Mutating a minibinder against the toxin RelE

Target, the addiction module toxin RelE from the Microgenomates group (possibly one domain of it): MYKIVYYENDHGDVPVSDFLDKQNSKVQTKIIKHVSLLAKEGRNLRRPYADYLRDGMYELRVKFSPNEYRMLYFFFQRTDIVITHGFVKKTDQVPESEVLKALKYKLDYERRNKNEQRLLQK

Starting binder, 94 residues: DKVEELKKKLKEFFKFDDDNDNFSEEELLMGKLYRLIISSSKDLEKRVKKIVEEFKDISKETIMAIFAFLSEQFSGKNEKKVKEILELILKLRQ

Backbone model:
């Protein structure tokens, strides 16, 4: 089972939290059920619940009528799934802007955390 | 027995049924607590008070089962926050 980490920038902002604050409690609960499934299944989670995008980024798919929601995530080390942010999907494909946002967060997270992890391994 | 039945219901949470958009009061509480864990700590005690009042009929045993489940989901800073929120709830419920 993987541990879930929510990306946090260097100012303490948590994009997943900001996104969830805009949703009602049923949507929040539905998303959390999908995140729990992801934590359990990890790399084994496949369509229709998850898919690979590019550059190490994945999408978690959540339906709650009439909307479709996405949470973008990546794997970090052997233990963690880092969720970068969420959004309501309004088009057939995940918008390039959302993928680029997730990649920016991933690079920031990896930069701030990889050096610490390498030092602890020594 | 009611605690054991609840633990089974919470374990069924991992038996995924994407067609079910109706959630129990316990699942809604879990969702609200999850949101608190990942959000800023601004006004944390005030926000916990609102949750305690909204879910005042949920038993202590049920709350402990939910937090056992939630504590498995997090690492790092959020793991500490799970404990902080539980302590606040227990304090506020007397």
């Amino acid at each position: 089972m993987y541990k879930i980490v929510y990306y946090e920038n260097d100012h303490g902002d948590v994009p997943v939290s900001d996104f969830l604050d805009k949703q009602n409690s049923k949507v929040q609960t539905k998303i959390i059920k999908h995140v729990s499934l992801l934590a359990k299944e990890g790399r084994n989670l496949r369509r229709p619940y998850a898919d690979y995008l590019r550059d190490g980024m994945y999408e978690l798919r959540v339906k709650f009528s009439p909307n479709e929601y996405r949470m973008l995530y990546f794997f970090f080390q052997r233990t963690d799934i880092v969720i970068t942010h969420g959004f309501v999907k309004k088009t057939d494909q995940v918008p390039e802007s959302e993928v680029l946002k997730a990649l920016k967060y991933k690079l920031d997270y990896e930069r701030r955390n990889k050096n610490e992890q390498r030092l602890l391994q020594k | 027995d009611k605690v054991e039945e609840l633990k089974k219901k919470l374990k069924e949470f991992f038996k995924f049924d994407d067609d079910n958009d109706n959630f129990s009061e316990e699942e809604l509480l879990m969702g609200k607590l999850y949101r608190l864990i990942i959000s800023s700590s601004k006004d944390l005690e005030k926000r916990v008070k609102k949750i305690v009042e909204e879910f005042k009929d949920i038993s202590k045993e049920t709350i402990m089962a939910i937090f056992a489940f939630l504590s498995e989901q997090f690492s790092g800073k959020n793991e500490k926050k799970v404990k902080e929120i539980l302590e606040l709830i227990l304090k506020l419920r007397q």

The target's site centers on a helix carrying Lys26, Thr29, Lys30, Ile32, Lys33, His34, Ser36 and Leu37. Nearby are a helix bearing Ser17, Leu20 and Asp21, a strand with Lys3, Ile4 and Tyr6, and the aromatic Tyr49 and Phe64. All structures and outcomes here come from computation, not measurement. Each variant mutates the reference, the best binder so far, and is compared with it.

1. True or false: Asp21→Ala in a binder loop would boost predicted affinity for the target. Prediction: false; affinity goes down. The aspartate forms a salt bridge with target Lys30 and rests against target Phe64, whereas alanine only grazes the target. Binder Asp18 also loses its bonds to target Lys30 and His34, suggesting that one acid helps position the loop for the other.

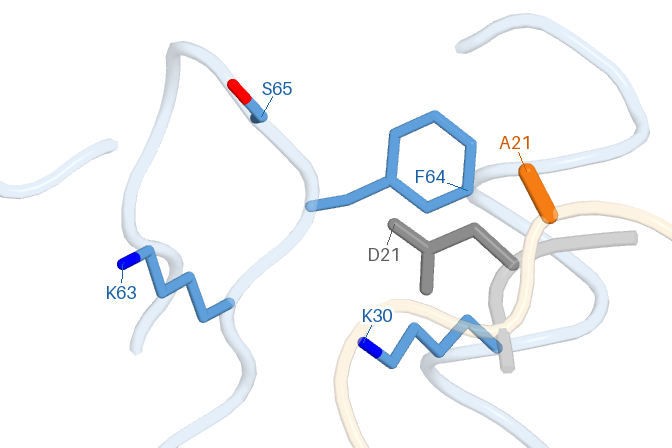
Asp21→Ala near target Lys30 and Phe64, with the old side chain gray, the new one orange and target residues blue. Here and below, any dashes link polar atoms that lie close in one sampled model; some don't hold up in repeat predictions, and the text doesn't count them.

2. Does Phe23→Glu, in the same loop, strengthen modelled binding? Prediction: no, binding gets weaker. The ring lies against target Lys26, Thr29, Lys30 and Lys33, but glutamate reaches only the first two. An acid looks natural among lysines, yet it forms no salt bridge here. This spot probably favors a nonpolar surface against the lysines' hydrocarbon stems.

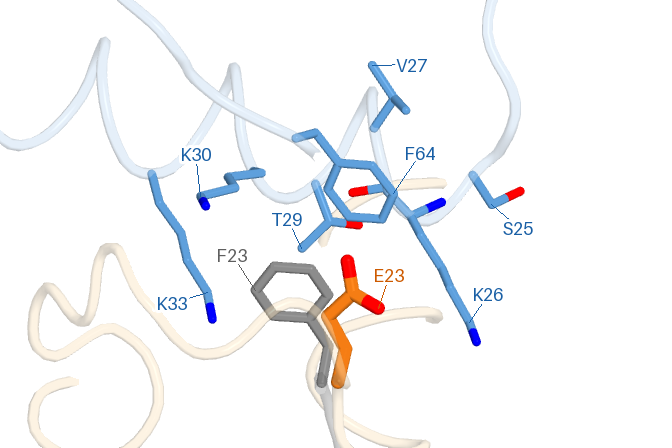
Phe23→Glu among target Lys26, Thr29, Lys30 and Lys33.

3. Do Phe23→Tyr and Glu72→Lys make the modelled binder stickier? Prediction: no, less sticky. Tyrosine keeps most of the ring's packing but loses target Lys33. In binder helix 4, Glu72 brushes target Met1 and Lys3, while lysine makes no lasting contact. Either the added hydroxyl or the charge reversal could be responsible.

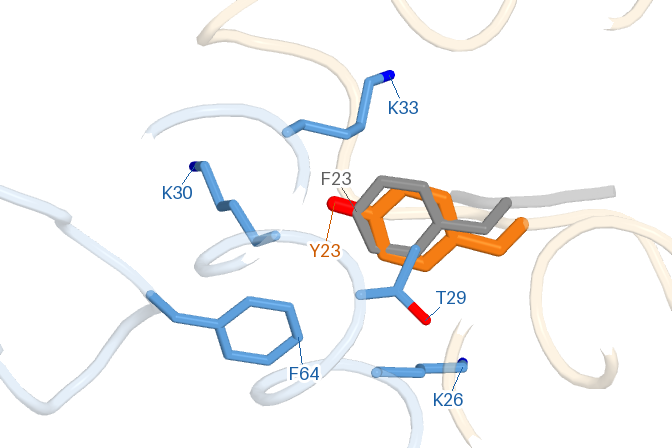
Phe23→Tyr beside target Lys26, Thr29, Lys30 and Lys33.

4. Is Gln73→Tyr, in helix 4, predicted to strengthen or weaken binding? Prediction: neither; binding stays about the same. Glutamine's backbone hydrogen-bonds to that of target Ile4. With tyrosine the binder shifts, that bond disappears and the ring meets target Met1. New packing elsewhere, on target Thr29, Ile32 and Ser36, may offset the loss.

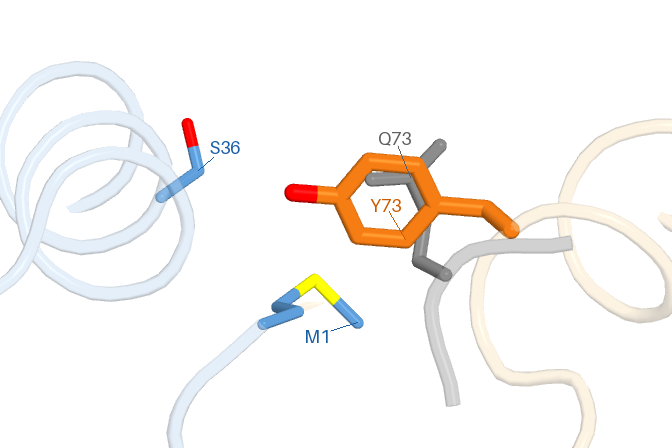
Gln73→Tyr near target Met1 and Ser36, with the old binder laid onto the new pose.

5. True or false: Glu27→Lys with Lys32→Tyr, both in helix 2, would raise predicted affinity. Prediction: false; affinity drops sharply, and the binder cannot be placed reliably. In the reference, Glu27 only skims target Thr29 and Lys33, and Lys32 skims target Ser25. A positive charge near target Lys33 is a plausible problem, but the uncertain structure cannot confirm it.

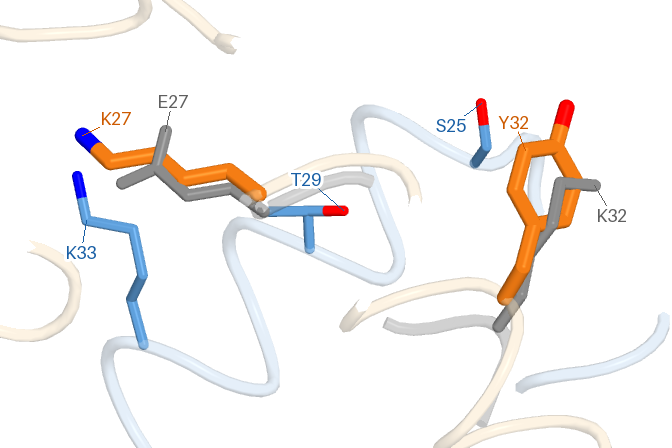
Glu27→Lys and Lys32→Tyr with target Ser25, Thr29 and Lys33.

6. Do Phe23→Met and Glu27→Asn strengthen computed binding? Prediction: no, it weakens. Methionine holds target Lys26 and Thr29 but gives up Lys30 and Lys33, so a flexible nonpolar chain seems a poor substitute for the ring. Asparagine touches the target as lightly as glutamate does, though the missing charge may also contribute.

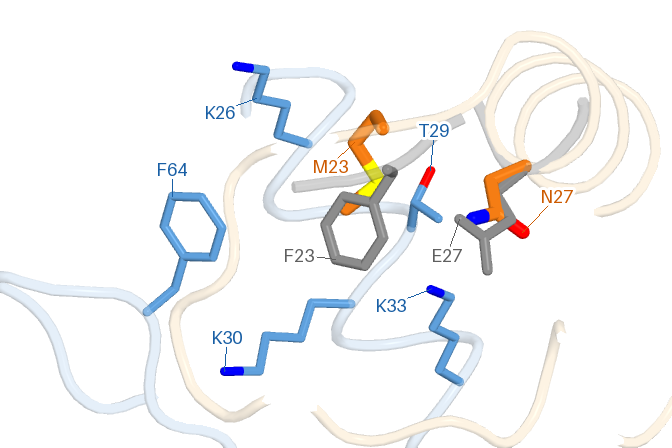
Phe23→Met and Glu27→Asn beside target Lys26, Thr29, Lys30 and Lys33.

7. Do Phe23→His and Ile38→Asn make the binder stickier in the model? Prediction: no, far less sticky, with no trustworthy placement on the target. Both mutations put polar groups at nonpolar contacts: Phe23 on the target's lysine-rich helix, and Ile38, in binder helix 2, on target Tyr6 and Ser17. Disturbing both patches probably costs too much packing, though their shares cannot be separated.

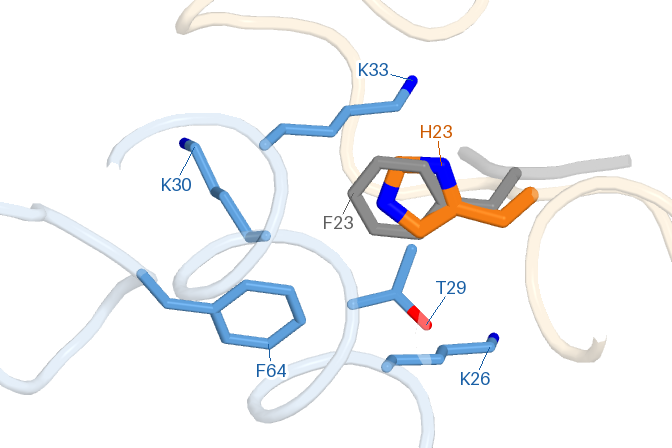
Phe23→His with target Lys26, Thr29, Lys30 and Lys33.

8. Are Asn20→Lys in the loop and Arg35→Glu in helix 2 predicted to strengthen or weaken binding? Prediction: they weaken it. Arg35 forms a salt bridge with target Asp21. Glutamate hydrogen-bonds to target Ser17 and packs against Leu20, but brings a like charge close to that aspartate. Repulsion is a likely cost, even though binder Arg47 takes up a salt bridge there. Position 20 loses only a faint touch on target Lys30.

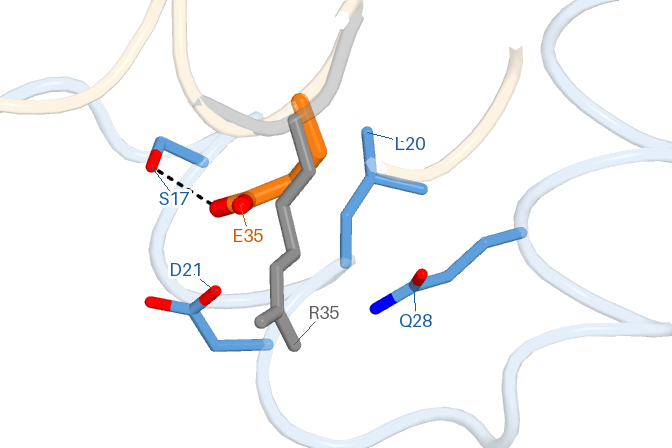
Arg35→Glu near target Ser17, Leu20, Asp21 and Gln28.

9. True or false: Glu27→Leu would boost computed affinity. Prediction: false; affinity falls. Leucine still grazes target Thr29 but no longer reaches Lys33, and binder Asp18 and Leu28 each lose some packing. Tested alone, this mutation suggests that a negative charge near the target's lysines is useful even without close contact.

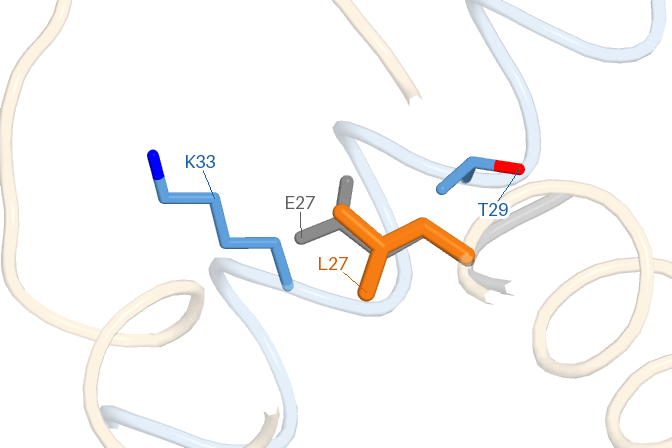
Glu27→Leu beside target Thr29 and Lys33.

10. Does Tyr34→His, in helix 2, strengthen modelled binding? Prediction: yes, by a large margin. Both rings hydrogen-bond to target Tyr6 and pack against Tyr6 and Ile32, so these contacts do not explain the gain. The smaller ring may let the binder settle differently: its Gln73 gains a hydrogen bond to target Ser36, while its Phe14 and Leu28 lose packing. This variant becomes the reference.

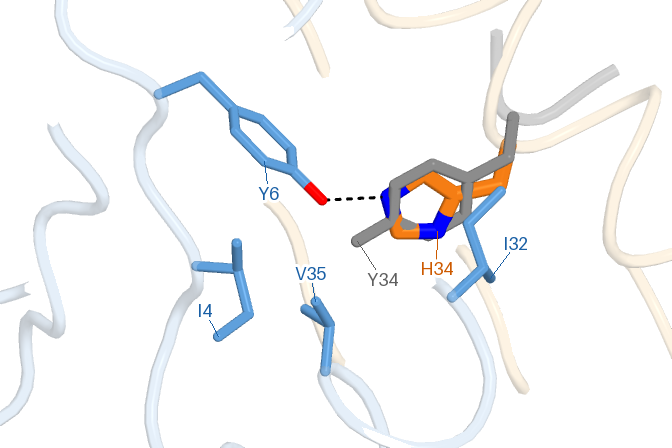
Tyr34→His among target Ile4, Tyr6, Ile32 and Val35.

11. Does Lys15→Tyr, in helix 1, make the modelled binder stickier? Prediction: no, about equally sticky. Lysine hardly meets target Lys33, while tyrosine leans on target Leu37. A ring suits a leucine neighbor, but this added contact apparently counts for little, and the reference is unchanged.

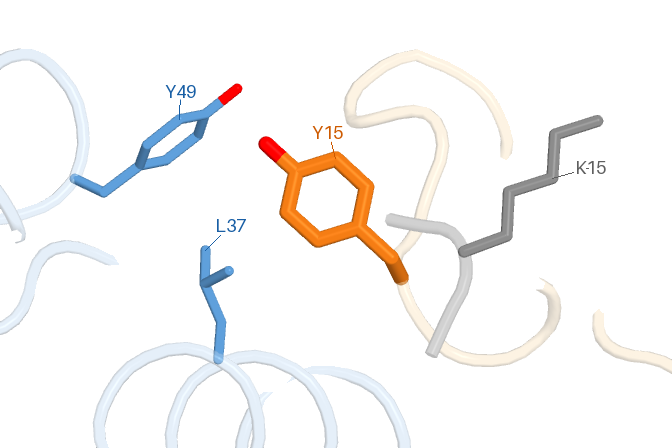
Lys15→Tyr near target Leu37 and Tyr49.

12. Are Arg35→Gln and Gln73→Glu predicted to strengthen or weaken binding? Prediction: they weaken it. In this reference, Arg35 hydrogen-bonds to target Ser17 and bridges to target Asp21. Glutamine keeps the Ser17 bonds but offers that aspartate only a neutral hydrogen bond. Glu73 preserves the bonds to target Ile4 and Ser36, making the lost salt bridge the likelier cause, though it is not tested alone.

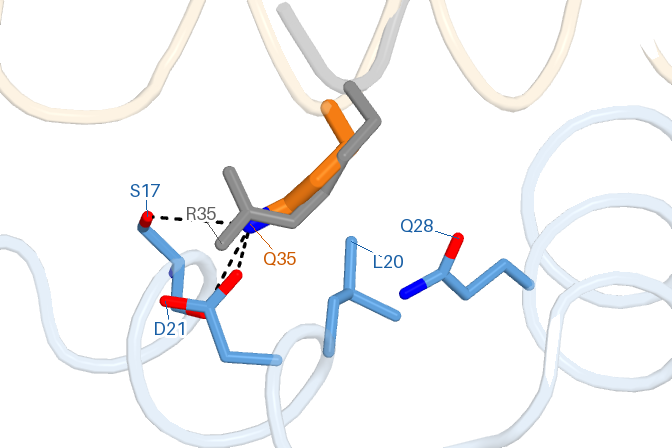
Arg35→Gln near target Ser17, Leu20, Asp21 and Gln28.

13. True or false: Glu27→Asn with Ile38→Val would increase predicted affinity. Prediction: false; affinity falls a long way. Glu27 now forms a salt bridge with target Lys33, which asparagine reduces to a hydrogen bond. Valine, one carbon shorter than isoleucine, keeps target Tyr6 but loses Ser17. Weaker charge pairing and thinner packing may both contribute.

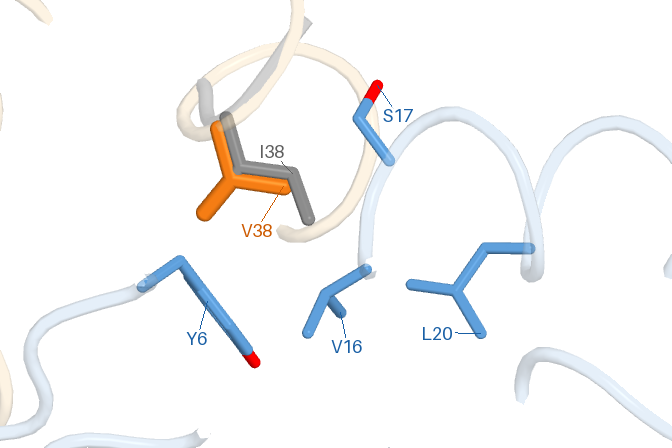
Ile38→Val beside target Tyr6, Val16, Ser17 and Leu20.

14. Does Ser40→Gln, in the loop after helix 2, strengthen computed binding? Prediction: no, binding stays about the same. Serine has no consistent partner, while the longer glutamine reaches target Val14. This contact at the rim of the site seems to add little.

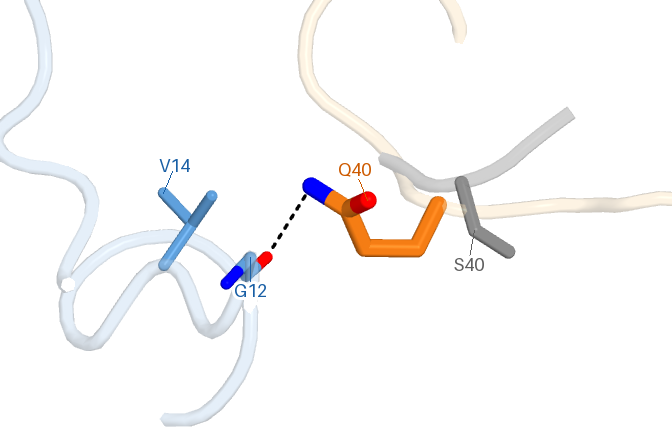
Ser40→Gln near target Gly12 and Val14.

15. Do Phe16→Leu, in the loop after helix 1, and Glu27→Arg make the modelled binder stickier? Prediction: no, much less sticky. Leucine retains the ring's contacts with target His34, Leu37 and Tyr49 and adds Lys33. Arginine replaces the salt bridge to target Lys33 with a like charge, and binder Asp18 loses its hold on target Lys30, His34 and Tyr49. Repulsion is the more obvious suspect, but leucine is not ruled out.

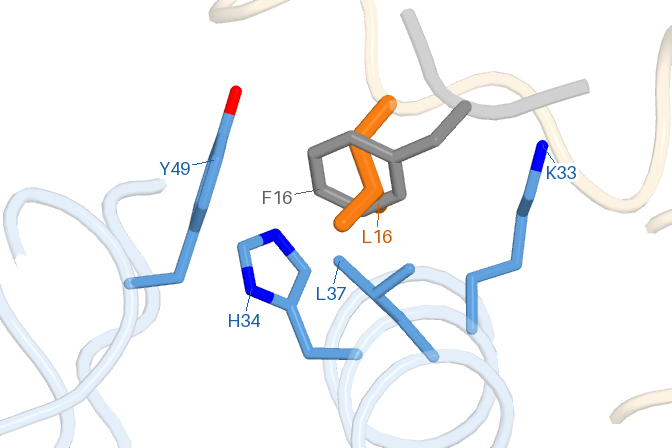
Phe16→Leu among target Lys33, His34, Leu37 and Tyr49.

16. Are Lys15→Tyr and the loop mutation Asp19→Val predicted to strengthen or weaken binding? Prediction: they strengthen it. Tyrosine now lies against target Ser36, Leu37 and Lys40, while neither residue at 19 makes steady contact. Binder Phe16 loses its packing, but its backbone and that of binder Phe13 bond to target Lys33, and binder Asp17 bridges to target Lys30. Since Lys15→Tyr alone is neutral, valine may help by reshaping the loop, perhaps only in tyrosine's company. Both mutations join the reference.

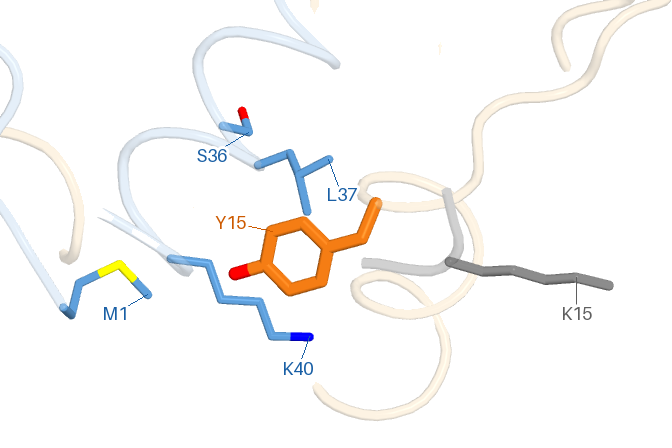
Lys15→Tyr beside target Ser36, Leu37 and Lys40.

17. True or false: Glu27→Tyr with His34→Phe would boost predicted affinity. Prediction: false; affinity drops steeply, and the modelled complex is unreliable. Tyrosine lacks the charge to bridge to target Lys33, and phenylalanine's side chain cannot make histidine's hydrogen bond to target Tyr6. Either loss could matter.

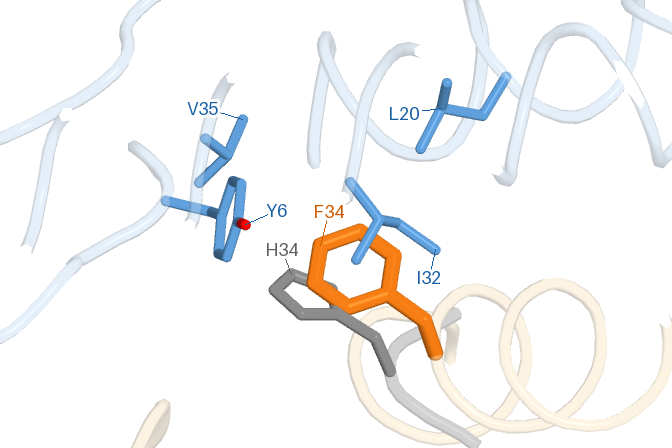
His34→Phe with target Tyr6, Leu20, Ile32 and Val35.

18. Do Lys32→Arg and Ser40→Gln strengthen modelled binding? Prediction: no, it is essentially unchanged. Arginine keeps the positive charge but loses a glancing contact with target Ser25, and glutamine merely brushes target Glu8, Gly12 and Val14. Both positions appear peripheral.

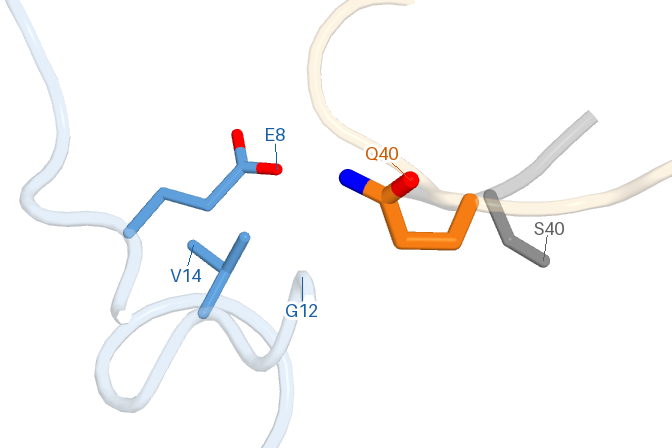
Ser40→Gln near target Glu8, Gly12 and Val14.

19. Do Phe13→Lys, in helix 1, and Ser40→Gln make the binder stickier in the model? Prediction: no, about as sticky as before. Position 13 bonds to target Lys33 through its backbone, which lysine does equally well, and glutamine again meets target Val14. Binder Phe14 gains contacts with target Ile32 and Lys33, perhaps balancing packing lost by binder Met30, Phe69 and Gln73.

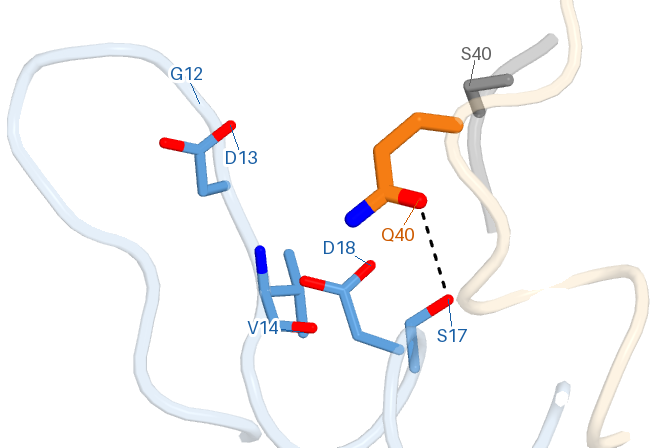
Ser40→Gln near target Gly12, Asp13, Val14 and Ser17.

The best design overall is variant 16, carrying Lys15→Tyr, Asp19→Val and Tyr34→His. It is predicted to bind far better than the starting binder, and its interface is modelled with confidence.

Final binder: DKVEELKKKLKEFFYFDDVNDNFSEEELLMGKLHRLIISSSKDLEKRVKKIVEEFKDISKETIMAIFAFLSEQFSGKNEKKVKEILELILKLRQ

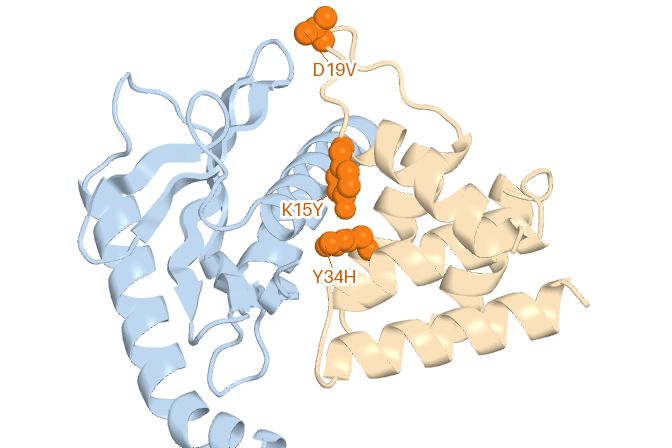
The whole final complex, with the target pale blue, the binder pale orange and the side chains that differ from the start as orange spheres.

Against the target's lysine-rich helix, the predictions favor acids arranged around a nonpolar ring. Binder Asp17 and Asp21 pair with target Lys30, binder Glu27 pairs with target Lys33, and binder Phe23 lies across the lysine stems. Beside target Tyr6, they favor a compact hydrogen-bonding histidine at binder position 34, the largest single gain, and retaining isoleucine at 38. Target Asp21 appears to want a positive partner, binder Arg35.

Binder Gln73 adds bonds to target Ile4 and Ser36, and Tyr15 covers target Leu37, though its predicted benefit appears only together with Val19. Binder positions 13 and 40 tolerate the substitutions tried, as does 32 with arginine. The predictions argue against removing the binder's charge at 21, removing or reversing it at 27 or 35, and replacing Phe23. More tentatively, since the evidence comes from paired mutations, they also discourage a smaller or polar residue at 38 and a ring that cannot hydrogen-bond at 34.